Student: How does a binder grip a surface where small hydrophobic patches lie among charged side chains? That is the problem at this site on a bacterial DUF1062 domain-containing protein.

Target: MCHALKVRWTVIPRTAPRPWIACGGCGAARPFQASGKIRLNANGRRLDAWLIYQCAGCGGTWNRPIFERRKVRAIDPAVLAALQSNDPDWIRAETFNLDALRRRSARIEEFPDVTVTKDLPRDTPGWTRLAIELIAPLPVSTRLDRLLASELKLSRTRLQALHDGGALTTRCGRADALRRRIRTGTQVILDLAGETDRERSWRALATGDGP

Starting minibinder: GVEMYVDYVISFIGTILGLFGKSKAFIKRVKEEARPYVERAFREAREKGLLTEETLQKILARLREILRKLGVSPRLTRVILDQARSVFNEMAAD

Structure prediction before any mutation:
């Protein structure tokens, strides 16, 4: 790969998913929101751990099981330490555990809004290809096409045309890559040799130095 | 020079800690304490022609310990180390 402008986009979801749970206070299924708090209960050598959720309508509480009645010896020591220290980084990450939520709710409201931080480690004079590496430290529901459209100010039709014509490729090379959710390791390569506005428009948007 | 690769690792530490809501004072301390080690380790590995997986594993193990002693959570440490690996491998490919 010659003459590529390499950029890194760190993508952080802004809003944790909300499961719909039967709410006793409302008498109906309602979206519940993570409170950021855990409940830990010890009984002998067994622990219960829950994430505390609150109904968006009435504030009623739902405790999402992390585990119940698990022997202390059987708990991953790193997880146990995080729970005992009320580690906010661990707790925040666990609120994005969609597999855990799907076990408890048939309907999960997800929010594709993200914060994107863009880094350009090295300038590449005379570049004709843009290489974007995505870093997603937390699970995101954002589709690749929507992120690219928003951050590069392209229509989804234009993105699809670039992909169909081979000017936009991904590391995995899948035909459905644009419709997939973003994850760490996603790399997008744009062949912009035919573009006359590389240095002004494309560079500014890709690096975050734009108008 | 290794300085651009080191800058990228240290900048990423600031980015990820900031995105997870850590204070400016904490971020500054972590960056200041980590930088001399990362710089020395990357420079020595490059100068000695030892840009190998074995050397990388030693660097990551030491960086993990530094971050732990500074109070960076295990989860954020993992994210930082993954990025440091990526940057080291990029340096090795150049």
């Amino acid at each position: 790969m010659c003459h590529a402008l390499k950029v890194r986009w760190t993508v952080i979801p802004r809003t944790a998913p909300r499961p719909w749970i039967a709410c006793g206070g409302c008498g109906a299924a309602r979206p519940f929101q993570a409170s950021g708090k855990i409940r830990l209960n010890a009984n002998g050598r067994r622990l219960d751990a829950w994430l505390i959720y609150q109904c968006a309508g009435c504030g009623g509480t739902w405790n999402r099981p992390i585990f119940e009645r698990r022997k202390v010896r059987a708990i991953d020591p790193a997880v146990l330490a995080a729970l005992q220290s009320n580690d906010p980084d661990w707790i925040r990450a666990e609120t994005f555990n969609l597999d855990a939520l799907r076990r408890r709710s048939a309907r999960i409201e997800e929010f594709p809004d993200v914060t994107v931080t863009k880094d350009l480690p090295r300038d590449t004079p005379g570049w004709t290809r843009l290489a974007i590496e995505l870093i997603a430290p937390l699970p995101v529901s954002t589709r690749l096409d929507r992120l690219l459209a928003s951050e590069l100010k392209l229509s989804r039709t234009r993105l699809q045309a670039l992909h169909d014509g081979g000017a936009l490729t991904t590391r995995c090379g899948r035909a459905d890559a644009l419709r997939r959710r973003i994850r760490t390791g996603t790399q997008v390569i744009l062949d912009l040799a035919g573009e006359t506005d590389r240095e002004r428009s494309w560079r500014a948007l890709a690096t975050g130095d734009g108008p | 020079g290794v300085e651009m690769y080191v800058d990228y690792v240290i900048s990423f530490i600031g980015t990820i800690l900031g995105l997870f809501g850590k204070s400016k004072a904490f971020i500054k301390r972590v960056k200041e304490e980590a930088r001399p080690y990362v710089e020395r380790a990357f420079r020595e590995a490059r100068e000695k022609g030892l840009l190998t997986e074995e050397t990388l594993q030693k660097i990551l193990a030491r960086l993990r310990e530094i971050l732990r002693k500074l109070g960076v959570s295990p989860r954020l440490t993992r994210v930082i180390l993954d990025q440091a690996r990526s940057v080291f491998n990029e340096m090795a490919a150049d």

Tutor: It has to cover nonpolar surface while leaving each charge a partner or access to water. The structures and binding outcomes here are all computer predictions, not measurements.

Student: What does L19D do in the binder's first helix?

Tutor: It is predicted to impair binding severely. Leu19 rests against the target's Thr10 and Ile12, and the aspartate variant cannot be placed reliably. A charge is probably costly on that largely nonpolar patch.

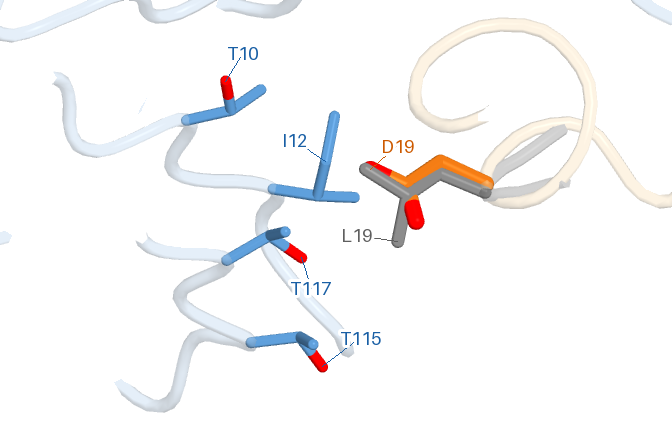
L19D laid onto the earlier pose, with the old side chain gray, the new one orange, and target residues Thr10, Ile12, Thr115 and Thr117 blue. Each close-up shows one of several predicted models, with close polar atoms joined by dashes; some don't hold up in repeat predictions, and the text doesn't count them.

Student: And Q83W, in the fourth helix?

Tutor: It ranks far worse. Gln83 only grazes the target's Arg8 and Ile135. Tryptophan may be too bulky there, though no dependable structure shows this.

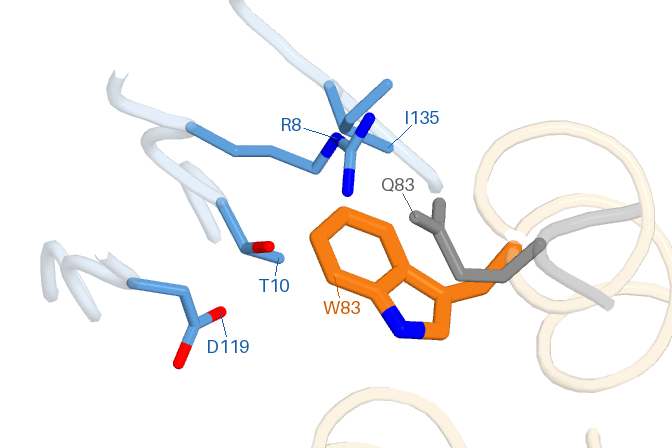
Q83W beside target Arg8, Thr10, Asp119 and Ile135.

Student: How does F12M fare?

Tutor: It is a large predicted loss. Phe12, in the first helix, lies on the target's Ile135. With methionine the binding mode is uncertain; perhaps a flexible chain cannot replace the ring's broad, rigid face.

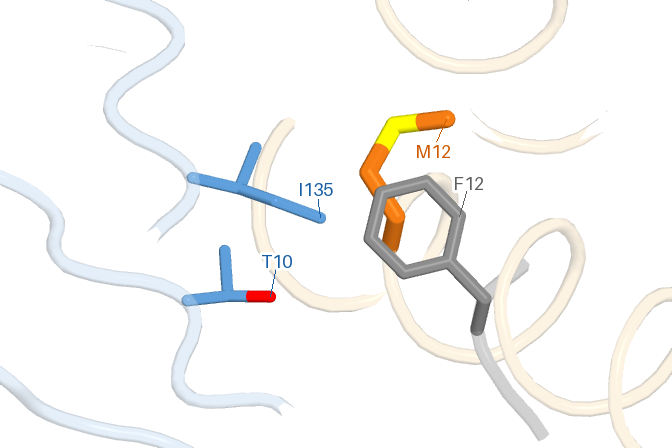
F12M near target Thr10 and Ile135.

Student: What about K22L together with D94N?

Tutor: The pair ranks far worse, with no convincing complex. Both loop residues form salt bridges, Lys22 to the target's Asp89 and Asp94 to its Arg122. Removing those charges plausibly hurts, but the two effects cannot be separated.

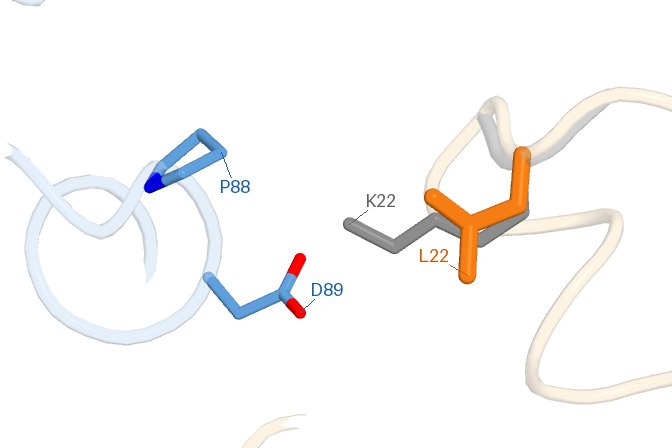
K22L overlaid on the earlier pose, by target Pro88 and Asp89.

Student: What happens with Q83Y?

Tutor: It is predicted to improve binding greatly, and this variant becomes the current lead. Where glutamine hardly reached, tyrosine lies against the target's Arg8 and Ile135 and hydrogen-bonds to that arginine. Elsewhere, binder Pro74 meets target Ala78, while binder Tyr8 loses its packing against Arg8. Since tryptophan fares poorly, the likely benefit is a modest ring with a polar tip, matching a spot that is part charged and part greasy.

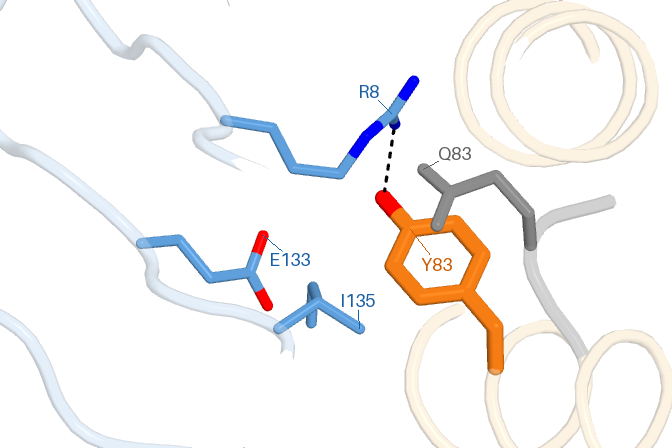
Q83Y with target Arg8, Glu133 and Ile135.

Student: With Tyr83 carried forward, what does S11R do?

Tutor: It is predicted to be very harmful. The lead's Ser11, in the first helix, hydrogen-bonds to the target's Arg8. The variant has no trustworthy placement, but a long cation could crowd that arginine and repel it.

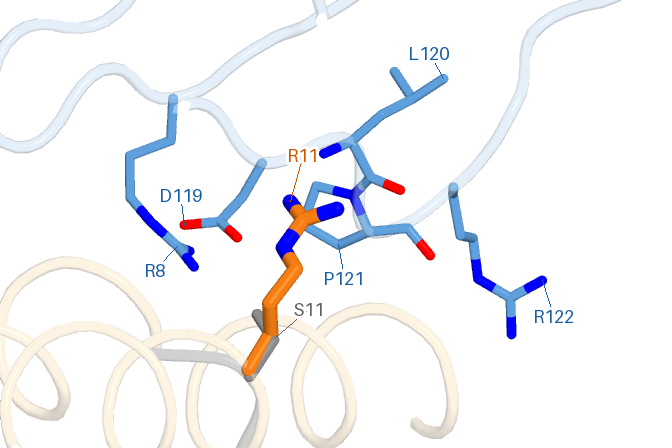
S11R superimposed on the earlier pose, among target Arg8, Asp119, Pro121 and Arg122.

Student: And Y8E, on the same helix?

Tutor: It ranks about the same, so the lead keeps Tyr8. Tyrosine touches the target's Pro121 and has a backbone hydrogen bond with its Arg8. Glutamate retains Pro121 and forms salt bridges to target Lys6 and Arg122. The binder also shifts, gaining contacts through its Phe20 and Lys22 but losing others through Ser11 and Thr15, so the changes may cancel.

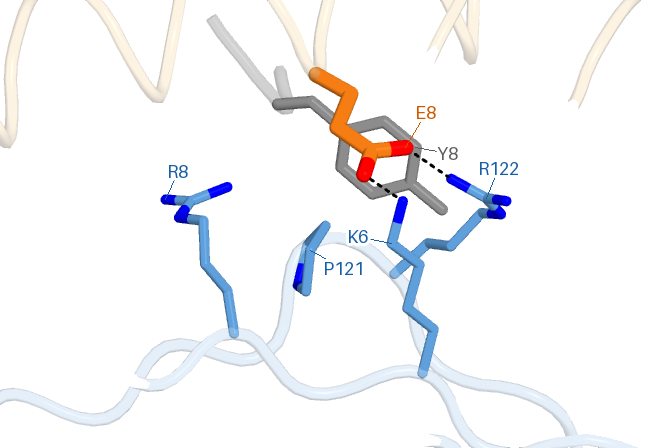
Y8E amid target Lys6, Arg8, Pro121 and Arg122.

Student: What about L76K in the fourth helix?

Tutor: Predicted binding falls sharply. Leu76 leans on the target's Asp89, and although lysine might pair with that acid, no reliable complex emerges. Leucine's shape may matter more, possibly for the binder's own fold too.

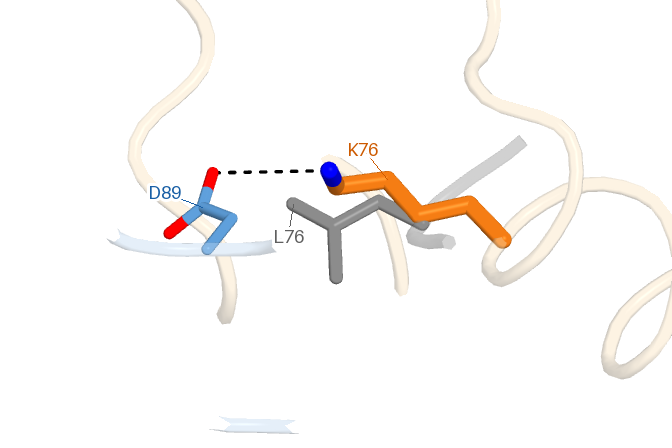
L76K next to target Asp89.

Student: How do L76N and Y83W do together?

Tutor: They rank far worse, and the binder's position is unresolved. They replace the leucine against target Asp89 and the tyrosine bonded to target Arg8. Tryptophan's earlier result makes it a suspect, but either swap could be responsible.

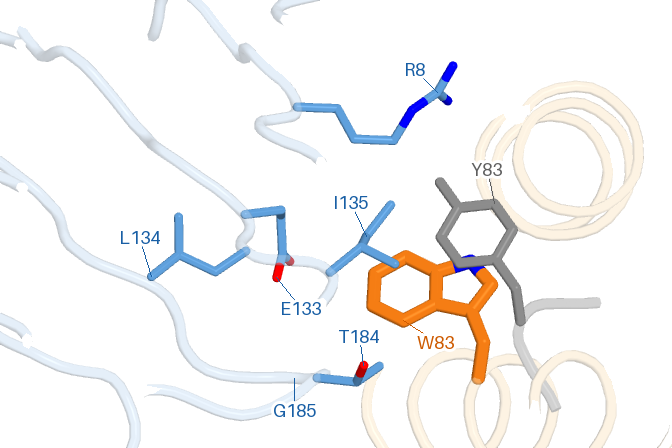
Y83W near target Arg8, Glu133 and Ile135.

Student: And D7I with S73E?

Tutor: That is a heavy predicted loss, without a credible structure. In the lead, Asp7 forms a salt bridge with target Arg122, while the loop residue Ser73 hydrogen-bonds to target Asp87 and touches Asp89. Breaking the bridge, putting an acid among acids, or both could explain it.

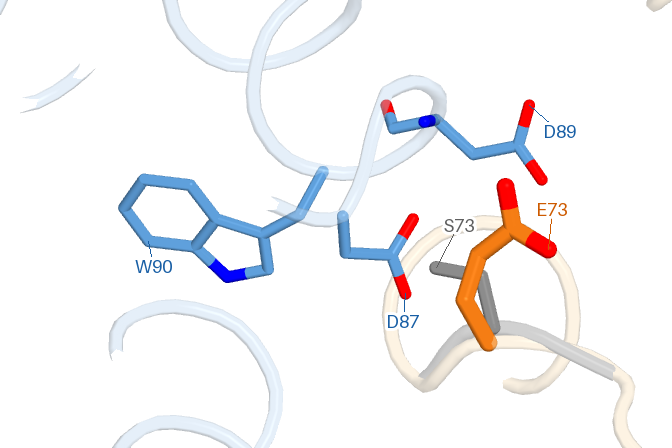
S73E laid over the earlier pose, beside target Asp87, Asp89 and Trp90.

Student: What comes of F12M plus L19Y?

Tutor: The variant ranks far worse and cannot be positioned with confidence. The lead's Phe12 covers target Arg8 and Ile135, and its Leu19 nestles among target Thr10, Ile12, Thr115 and Thr117. F12M already ranks poorly alone, so this says little about tyrosine.

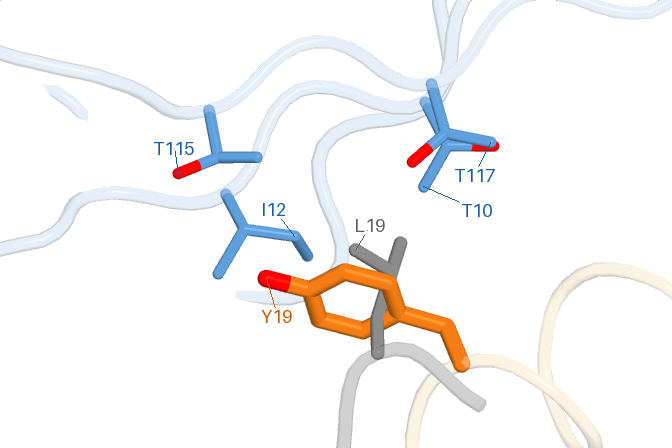
L19Y among target Thr10, Ile12, Thr115 and Thr117.

Student: What does P74L do at the start of the fourth helix?

Tutor: It brings a predicted gain and joins Tyr83 in the current lead. Proline touches only the target's Ala78, whereas leucine also reaches the target's Val79, and binder Arg75 now meets target Asp89. Fuller cover of a nonpolar patch on the target's helix is the likely reason.

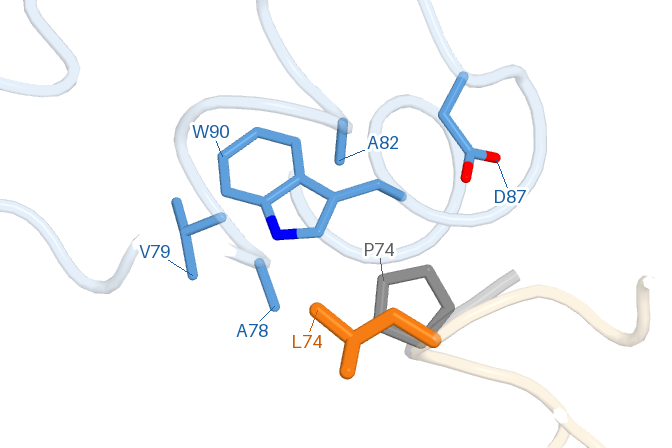
P74L facing target Ala78, Val79, Ala82 and Trp90.

Student: How about T15N, in the first helix?

Tutor: It is predicted to impair binding badly. Asparagine keeps threonine's contact with target Thr117 and its hydrogen bond to Asp119, but loses Thr10. Target Arg8 exchanges partners, losing its hydrogen bond to binder Ser11 and its contact with Phe12 while gaining a salt bridge to binder Glu90. That glutamate also ends up near the target's like-charged Glu133. Threonine's methyl-bearing branch may help keep the helix seated.

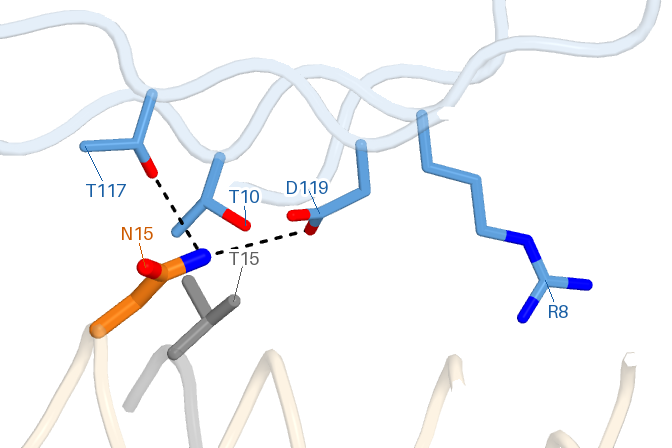
T15N with target Arg8, Thr10, Thr117 and Asp119.

Student: And D7A combined with Y83F?

Tutor: Together they are predicted to be very harmful, leaving no well-defined complex. Alanine cannot form the salt bridge to target Arg122, and phenylalanine lacks the hydroxyl for target Arg8. Either loss could matter, and neither is isolated.

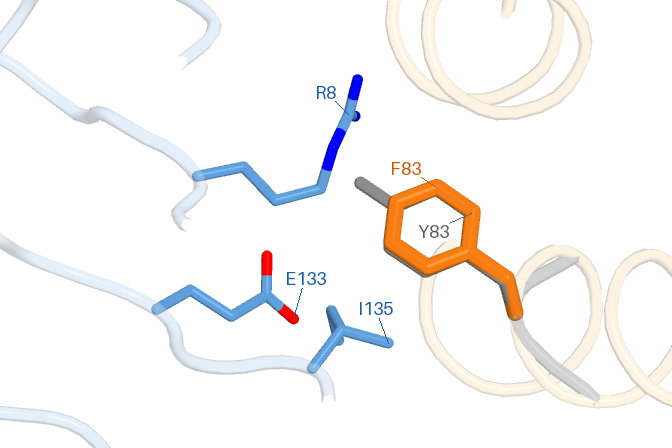
Y83F placed on the earlier pose, near target Arg8, Glu133 and Ile135.

Student: What about S73Y with R75F?

Tutor: This pair ranks better, and both swaps enter the current lead. Tyr73 gives up serine's hydrogen bond to target Asp89 and merely brushes Asp87. Phe75 keeps arginine's contacts with target Asp89 and Ala93, and trades a hydrogen bond to the Pro137 backbone for packing against Pro137 and Leu138. Binder Leu74 gains target Trp90 and binder Asp7 settles against Arg122, though binder Phe20 loses Leu138. Added nonpolar contact may explain the gain, but neither swap can be credited alone.

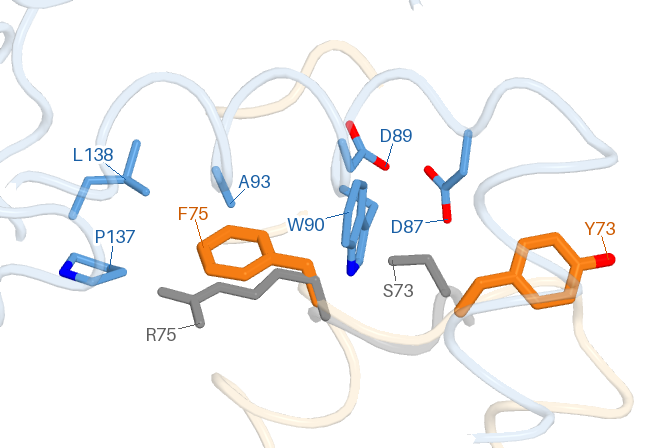
R75F and S73Y with target Asp87, Asp89, Ala93, Pro137 and Leu138.

Student: Which design ranks best overall?

Tutor: The one carrying S73Y, P74L, R75F and Q83Y. It ranks far better than the start, and its interface is predicted with confidence.

Its sequence is: GVEMYVDYVISFIGTILGLFGKSKAFIKRVKEEARPYVERAFREAREKGLLTEETLQKILARLREILRKLGVYLFLTRVILDYARSVFNEMAAD

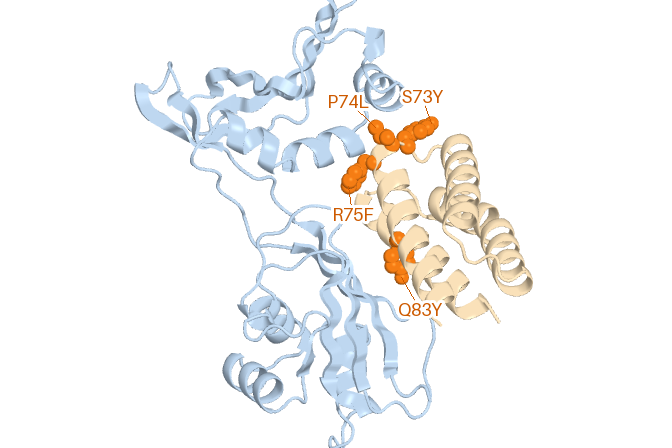
The whole final complex, with the target pale blue, the binder pale orange and the side chains that differ from the start as orange spheres.

Student: So what does this target want from a binder?

Tutor: The predictions favor two helices with closely fitted nonpolar side chains and polar partners around them. On the binder's first helix, that means aromatic Phe12 over target Ile135, aliphatic Leu19 by Ile12, small Ser11 bonded to Arg8 and branched Thr15 bonded to Asp119. On the fourth, they favor Tyr83 for target Arg8 and Ile135, Leu74 for the target's Ala78 and Val79, and Leu76 against Asp89. Binder Phe75, assessed only alongside Tyr73, covers target Pro137 and Leu138.

Around these, binder Asp7, Lys22 and Glu90 pair with target Arg122, Asp89 and Lys6 respectively, although their individual worth is untested. Binder position 8 accepts tyrosine or glutamate. The predictions argue against aspartate at binder position 19, arginine at 11, lysine at 76, methionine at 12, asparagine at 15 and tryptophan at 83.